Client: What surface of the target does the binder cover?

Consultant: A helix face and a neighbouring loop on a bacterial HicB family antitoxin, from a type II toxin-antitoxin system. The structures and outcomes we discuss are a model's predictions, plausible but untested by experiment.

Client: The target sequence is: MRESDRYVKVVSWSEEDGCYVGMAPGLFSGGCHGDDQQAVFDELVQIVEEWIAHFNSRGEPLPPPTSGRIEQLLHLPAAE

The starting nanobody, numbered sequentially and not by an antibody scheme, is: EVQLVESGGGLVQAGGSLRLSCVASGIDVSSRIMAWYRQPPGNERDWVATIFKGAFRHADSVKGRFTVSRDNAKNTLYLQMNSLEPEDTATYYCWDSKGDIWGQGTLVTVSS

Predicted starting complex, target first:
Amino acid sequence: MRESDRYVKVVSWSEEDGCYVGMAPGLFSGGCHGDDQQAVFDELVQIVEEWIAHFNSRGEPLPPPTSGRIEQLLHLPAAE
Amino acid sequence: EVQLVESGGGLVQAGGSLRLSCVASGIDVSSRIMAWYRQPPGNERDWVATIFKGAFRHADSVKGRFTVSRDNAKNTLYLQMNSLEPEDTATYYCWDSKGDIWGQGTLVTVSS
Repeated sequence: MRESDRYVKVVSWSEEDGCYVGMAPGLFSGGCHGDDQQAVFDELVQIVEEWIAHFNSRGEPLPPPTSGRIEQLLHLPAAE
Repeated sequence: EVQLVESGGGLVQAGGSLRLSCVASGIDVSSRIMAWYRQPPGNERDWVATIFKGAFRHADSVKGRFTVSRDNAKNTLYLQMNSLEPEDTATYYCWDSKGDIWGQGTLVTVSS
């Protein structure tokens, strides 16, 4: 298991931009985009890994893990 | 051989805007985590913003007023500063995280 696995990565179609958008809520704003959903996800993984390496090289604590909190991050009602 | 050169600083009245530029050579800004820091007179350097590809973060003190961006074709990092306050007075530096390289800085003075 990689440290980057603890951070939710989301790829979705954007009607406004006419492409796929990759994001990592709670880790950074923005992200990446493209016409190939798989390629966008692969790039998003790379971006997340580089950001984690950056936090570690500065000796700064990582933002709180987001895995397991997808409903909160998307402002969806909690499942019971 | 990595060089970072900041420009665009100057004297501006409170409420005004400036855009800072950081022209890089010896590295490709599109492939590196880059950041803006600032050093107010008599104080330590403070983090302002970080960017890598399309991903970015801003310090809470500048969120909503400053925007970091880049132009890969010009190998240039930007900091758009709006609604400037006297507390924003500082020397602004760009930084290449991987190489731990700083520019020489550009002075921004915000008058009340």

The first trial is Ile33Met/Ser97Asp, in CDR1 and CDR3. How does it fare?

Consultant: Predicted binding is much stronger, and this becomes the working design. Met33 keeps isoleucine's contacts with the target's Glu50 and His54 and also reaches Trp51. Asp97 hydrogen bonds to the target's His54, as serine does, and adds Ser57. The mutations arrive together, so this trial cannot divide the credit.

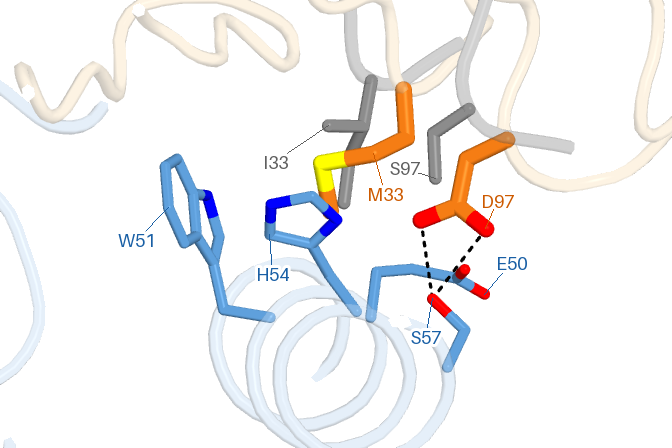
Ile33Met/Ser97Asp beside the target's Glu50, Trp51, His54 and Ser57, with old side chains gray, new ones orange and target residues blue. Here and below, any dashes link polar atoms that lie close in one sampled model; the discussion ignores those that don't recur across predictions.

Client: What about Asp97Val?

Consultant: It is expected to hurt. Valine rests against the target's His54 but cannot make aspartate's hydrogen bonds to His54 and Ser57. This spot seems to want a polar partner.

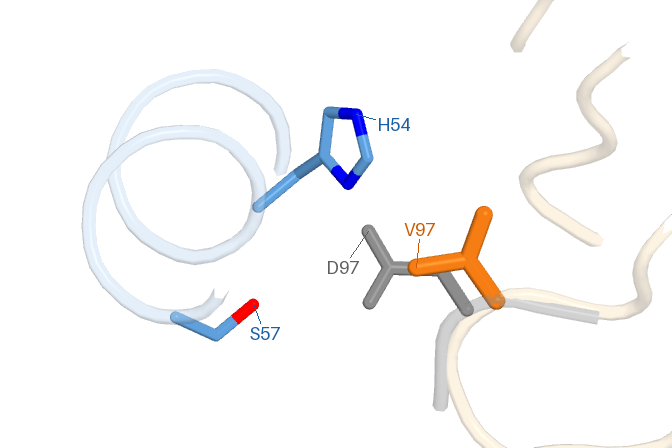
Asp97Val with the target's His54 and Ser57.

Client: And Phe52Val, in CDR2?

Consultant: That is predicted to be deleterious. The phenylalanine ring spans the target's Ile47, Glu50 and Trp51, while valine touches only Trp51. The smaller side chain probably leaves too much of the helix uncovered.

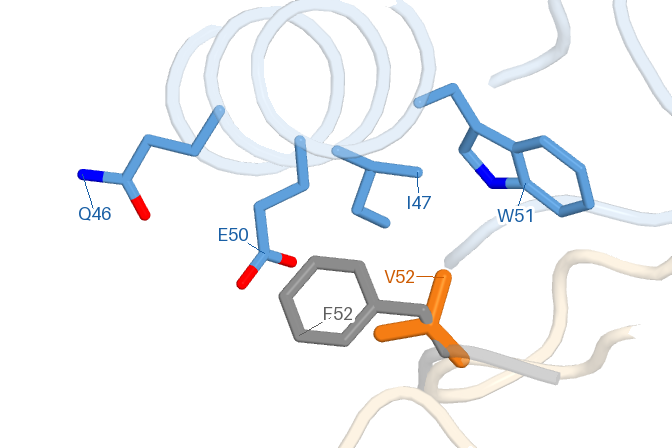
Phe52Val with the target's Gln46, Ile47, Glu50 and Trp51.

Client: What does Ala55Arg do, further along CDR2?

Consultant: It is expected to be a far weaker binder. Ala55 nestles against the target's Phe28 and Trp51, whereas arginine yields no reliable pose whose contacts could be examined. A long, charged side chain plausibly cannot fit that aromatic niche.

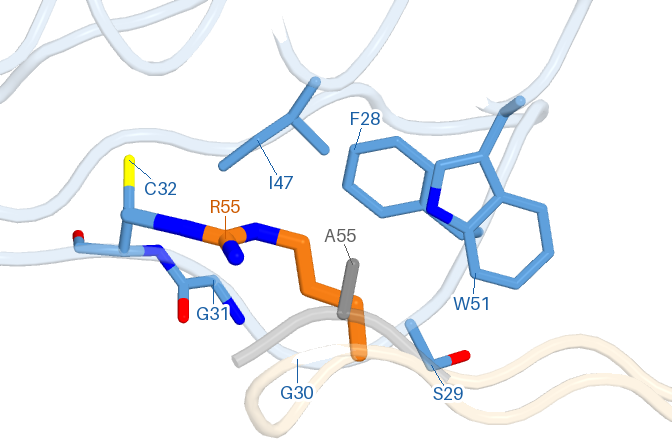
Ala55Arg near the target's Phe28, Gly31, Ile47 and Trp51.

Client: How about Thr50Phe, also in CDR2?

Consultant: The change is predicted to be neutral, so Thr50 stays. Threonine touches the target's Trp51 and His54 and hydrogen bonds to the latter. Phenylalanine gives up that bond but extends to Arg58, while the binder's Arg57 loses its bonds to the target loop. Gains and losses may cancel.

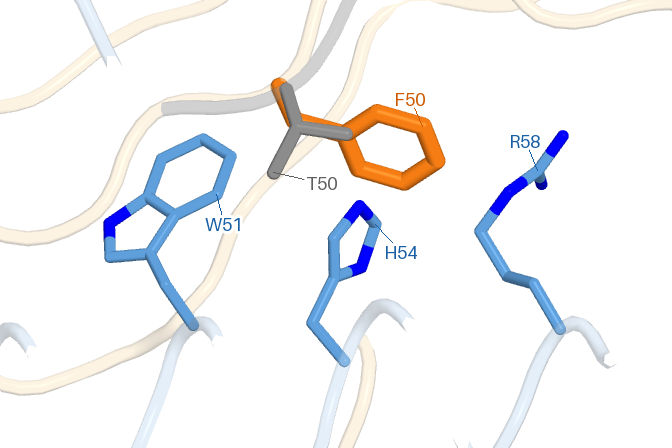
Thr50Phe with the target's Trp51, His54 and Arg58.

Client: What happens with Met33Ile/Phe56Thr?

Consultant: The pair is far inferior by the score. Ile33 loses the target's Trp51. In CDR2, Thr56 preserves the backbone hydrogen bond to the target's Ser29, but not phenylalanine's packing against Ser29 and Gly30. Either loss, or both, could be responsible.

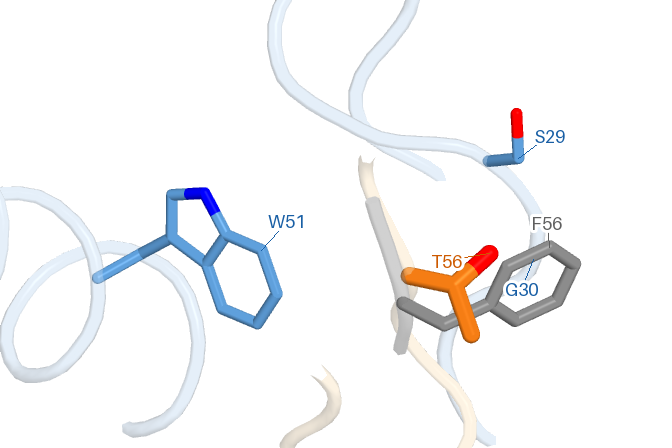
Phe56Thr with the target's Ser29, Gly30 and Trp51.

Client: And Met33Ile alone?

Consultant: Predicted binding is weaker. Of methionine's three partners on the target, Glu50, Trp51 and His54, isoleucine here keeps only His54. So Met33 appears to contribute in its own right, and the steeper fall of the pair suggests that Phe56 does too.

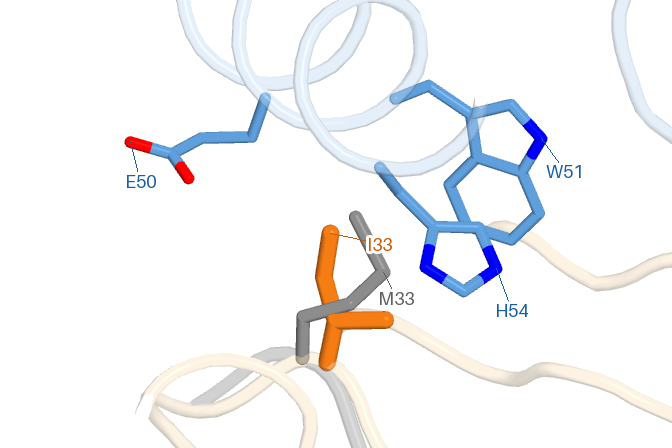
Met33Ile with the target's Glu50, Trp51 and His54.

Client: What about Met33Tyr?

Consultant: This mutation is expected to hurt. Tyrosine reaches the target's Trp51 and His54 but misses Glu50, and the binder's Thr50 loses hold of His54. Slender, flexible methionine may follow this helix better than a branched side chain or a rigid ring.

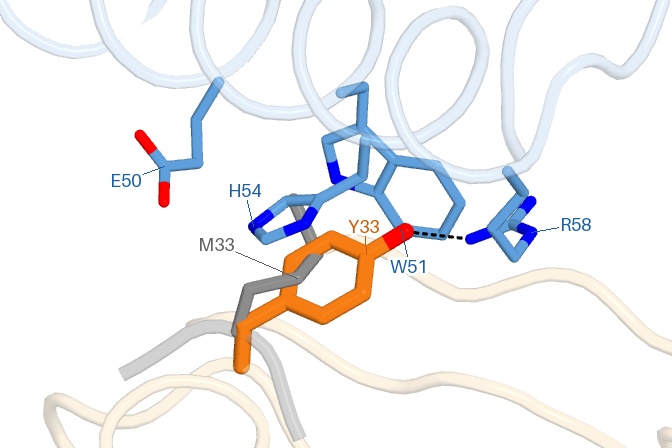
Met33Tyr with the target's Glu50, Trp51, His54 and Arg58.

Client: How does Arg57Glu, in CDR2, compare?

Consultant: It is about level by the score, and is not adopted. Arginine hydrogen bonds to the backbone of the target's Gly26 and Leu27 and lies against Trp51 and Phe55. Glutamate retains only Trp51, though the binder's framework Trp47 picks up Phe55. Tolerance of a charge reversal suggests that arginine's bonds bring little net benefit.

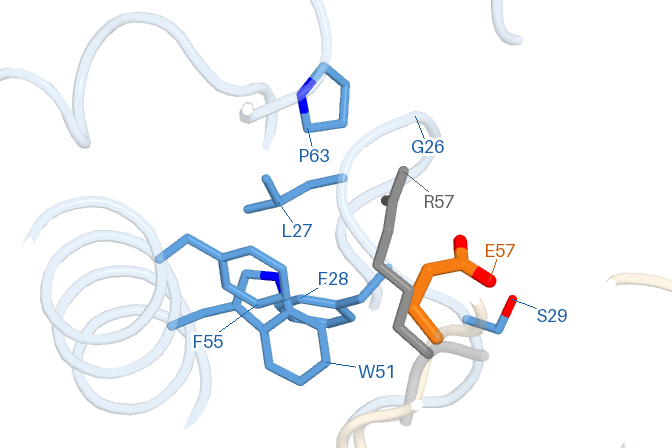
Arg57Glu near the target's Gly26, Leu27, Trp51 and Phe55.

Client: What is the prediction for Thr50Tyr?

Consultant: It is inferior by the score. Tyrosine covers the target's Trp51, His54 and Arg58, exchanging threonine's hydrogen bond to His54 for one to Arg58. Meanwhile the binder's Trp47 loses the target's Arg58, and Asp97 loses Ser57. Since phenylalanine is tolerated, the extra hydroxyl may be what unsettles these neighbours.

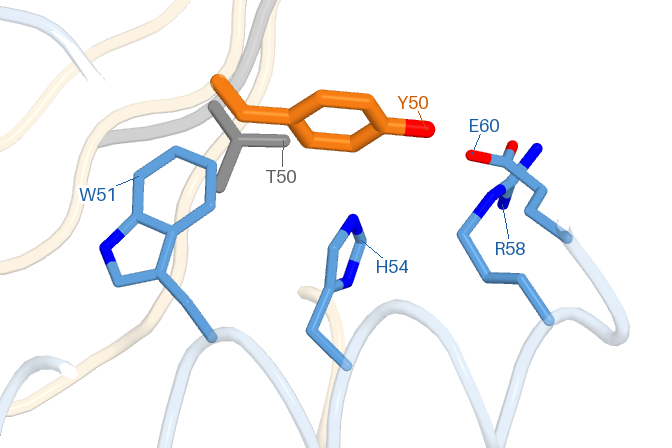
Thr50Tyr with the target's Trp51, His54, Arg58 and Glu60.

Client: And Arg57Met?

Consultant: It is expected to help, and it joins the working design. Methionine stays against the target's Phe55 while giving up Trp51 and both bonds to the loop backbone. Contacts alone do not explain the gain. Perhaps an uncharged side chain suits these aromatic surroundings better than either arginine or glutamate.

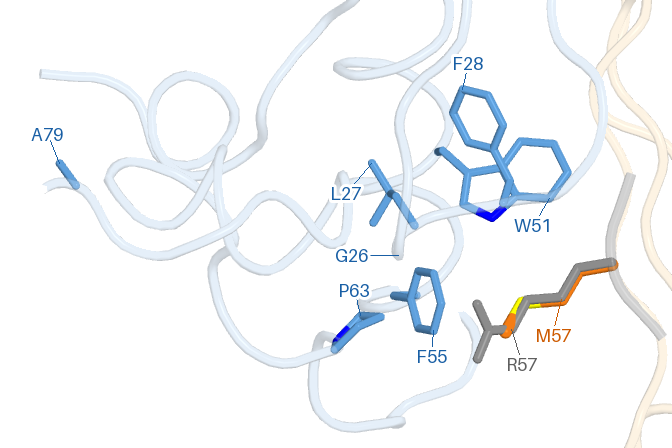
Arg57Met near the target's Gly26, Leu27, Trp51 and Phe55.

Client: What does Lys53His do in CDR2?

Consultant: It is predicted to be deleterious. Both side chains touch the target's Ile47, but only lysine forms a salt bridge with Glu43. Histidine, shorter and mostly uncharged, probably cannot replace that pairing.

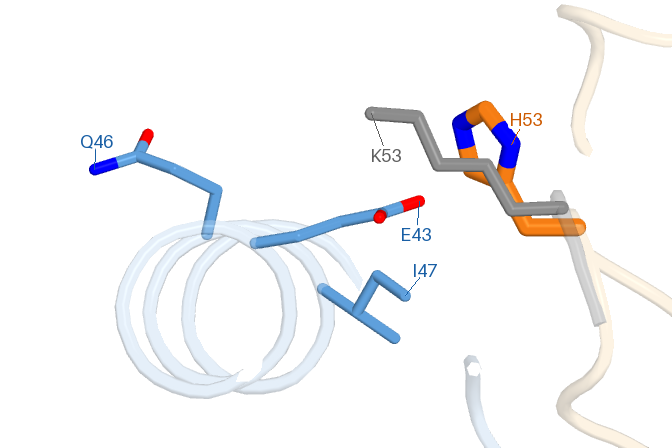
Lys53His with the target's Glu43, Gln46 and Ile47.

Client: And Gly54Asn, next door?

Consultant: Predicted binding is essentially unchanged, so glycine remains. Either residue hydrogen bonds to the target's Gly31 through the backbone, and the asparagine side chain adds no contact.

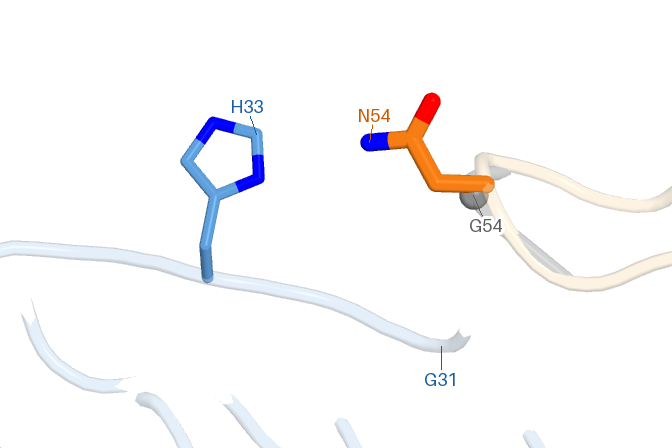
Gly54Asn with the target's Gly31 and His33.

Client: How does Ala55Thr fare?

Consultant: It is predicted to be beneficial and is carried forward. Threonine keeps alanine's contacts with the target's Phe28 and Trp51, adds Ile47, and hydrogen bonds to Trp51. It packs against Gly31 in place of alanine's backbone bond there. Trp51 also gains the binder's Met57 as a partner and loses Phe52. The niche seems to have room for a small polar addition, though not for arginine.

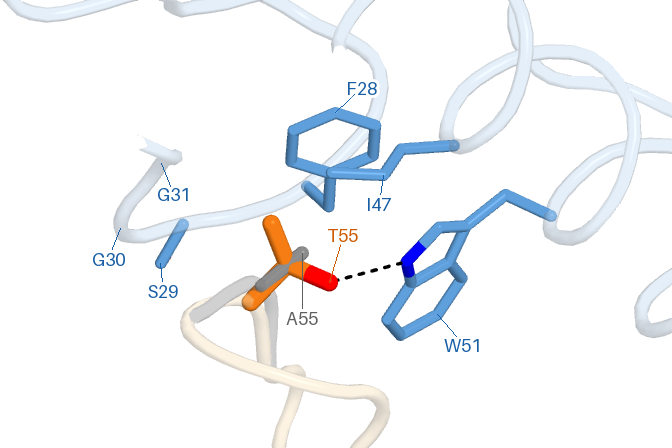
Ala55Thr with the target's Phe28, Gly31, Ile47 and Trp51.

Client: What about Phe56Lys?

Consultant: That variant is expected to be a weaker binder. Lysine maintains backbone hydrogen bonding to the target's Ser29 but, like threonine, loses the packing on Ser29 and Gly30. A flat ring likely suits this stretch, where glycine leaves the backbone exposed.

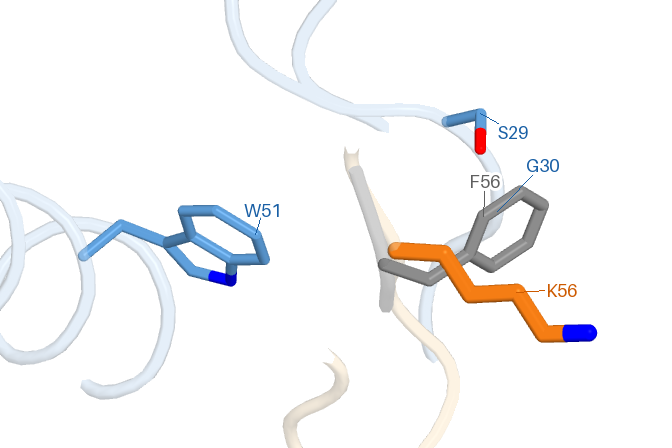
Phe56Lys with the target's Ser29, Gly30 and Trp51.

Client: And Ala35Ser, in CDR1?

Consultant: Predicted binding is weaker. Alanine and serine both merely graze the target's His54, although the binder's Trp95 loses contact with the target's Ser57. These small differences leave the cause unclear.

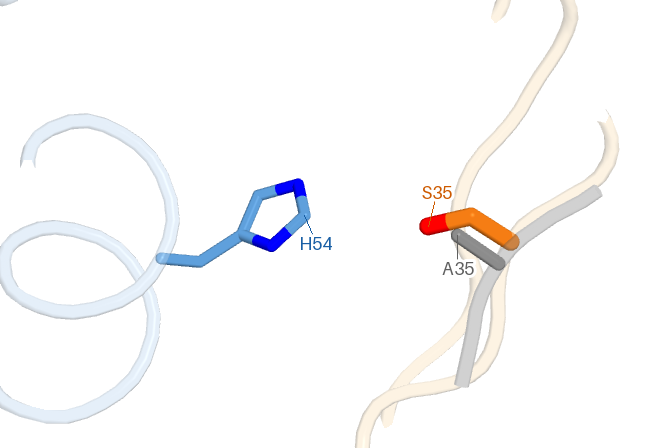
Ala35Ser with the target's His54.

Client: Which design comes out best overall?

Consultant: The one carrying Ile33Met/Ala55Thr/Arg57Met/Ser97Asp. It has a confidently modelled interface and is expected to be a much stronger binder than the starting nanobody.

Its sequence is: EVQLVESGGGLVQAGGSLRLSCVASGIDVSSRMMAWYRQPPGNERDWVATIFKGTFMHADSVKGRFTVSRDNAKNTLYLQMNSLEPEDTATYYCWDDKGDIWGQGTLVTVSS

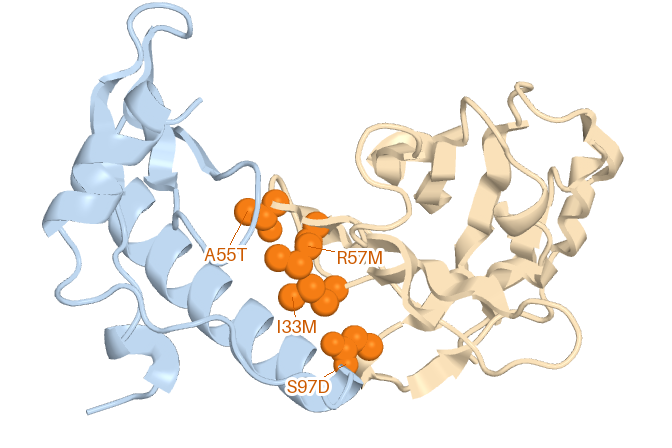
The final complex, with the target pale blue, the binder pale orange and side chains that differ from the start as orange spheres.

Client: So what does this target want from a binder?

Consultant: The predictions favor close, largely nonpolar coverage of the helix around its Trp51 and His54. On the binder, that means flexible methionine at 33, a phenylalanine ring at 52, uncharged methionine at 57, and compact threonine at 55, between helix and loop. Along the loop, they favor backbone hydrogen bonds from binder positions 54 and 56, with a ring at 56 over the target's Ser29 and Gly30. Polar partners flank this core: Lys53 for the target's Glu43, and Asp97 for its His54 and Ser57.

Position 50 accepts threonine or phenylalanine, and 54 glycine or asparagine. The predictions argue against isoleucine or tyrosine at 33, serine at 35, tyrosine at 50, shrinking 52, removing the ring at 56 or the charge at 53, valine at 97 and, most strongly among single mutations, arginine at 55.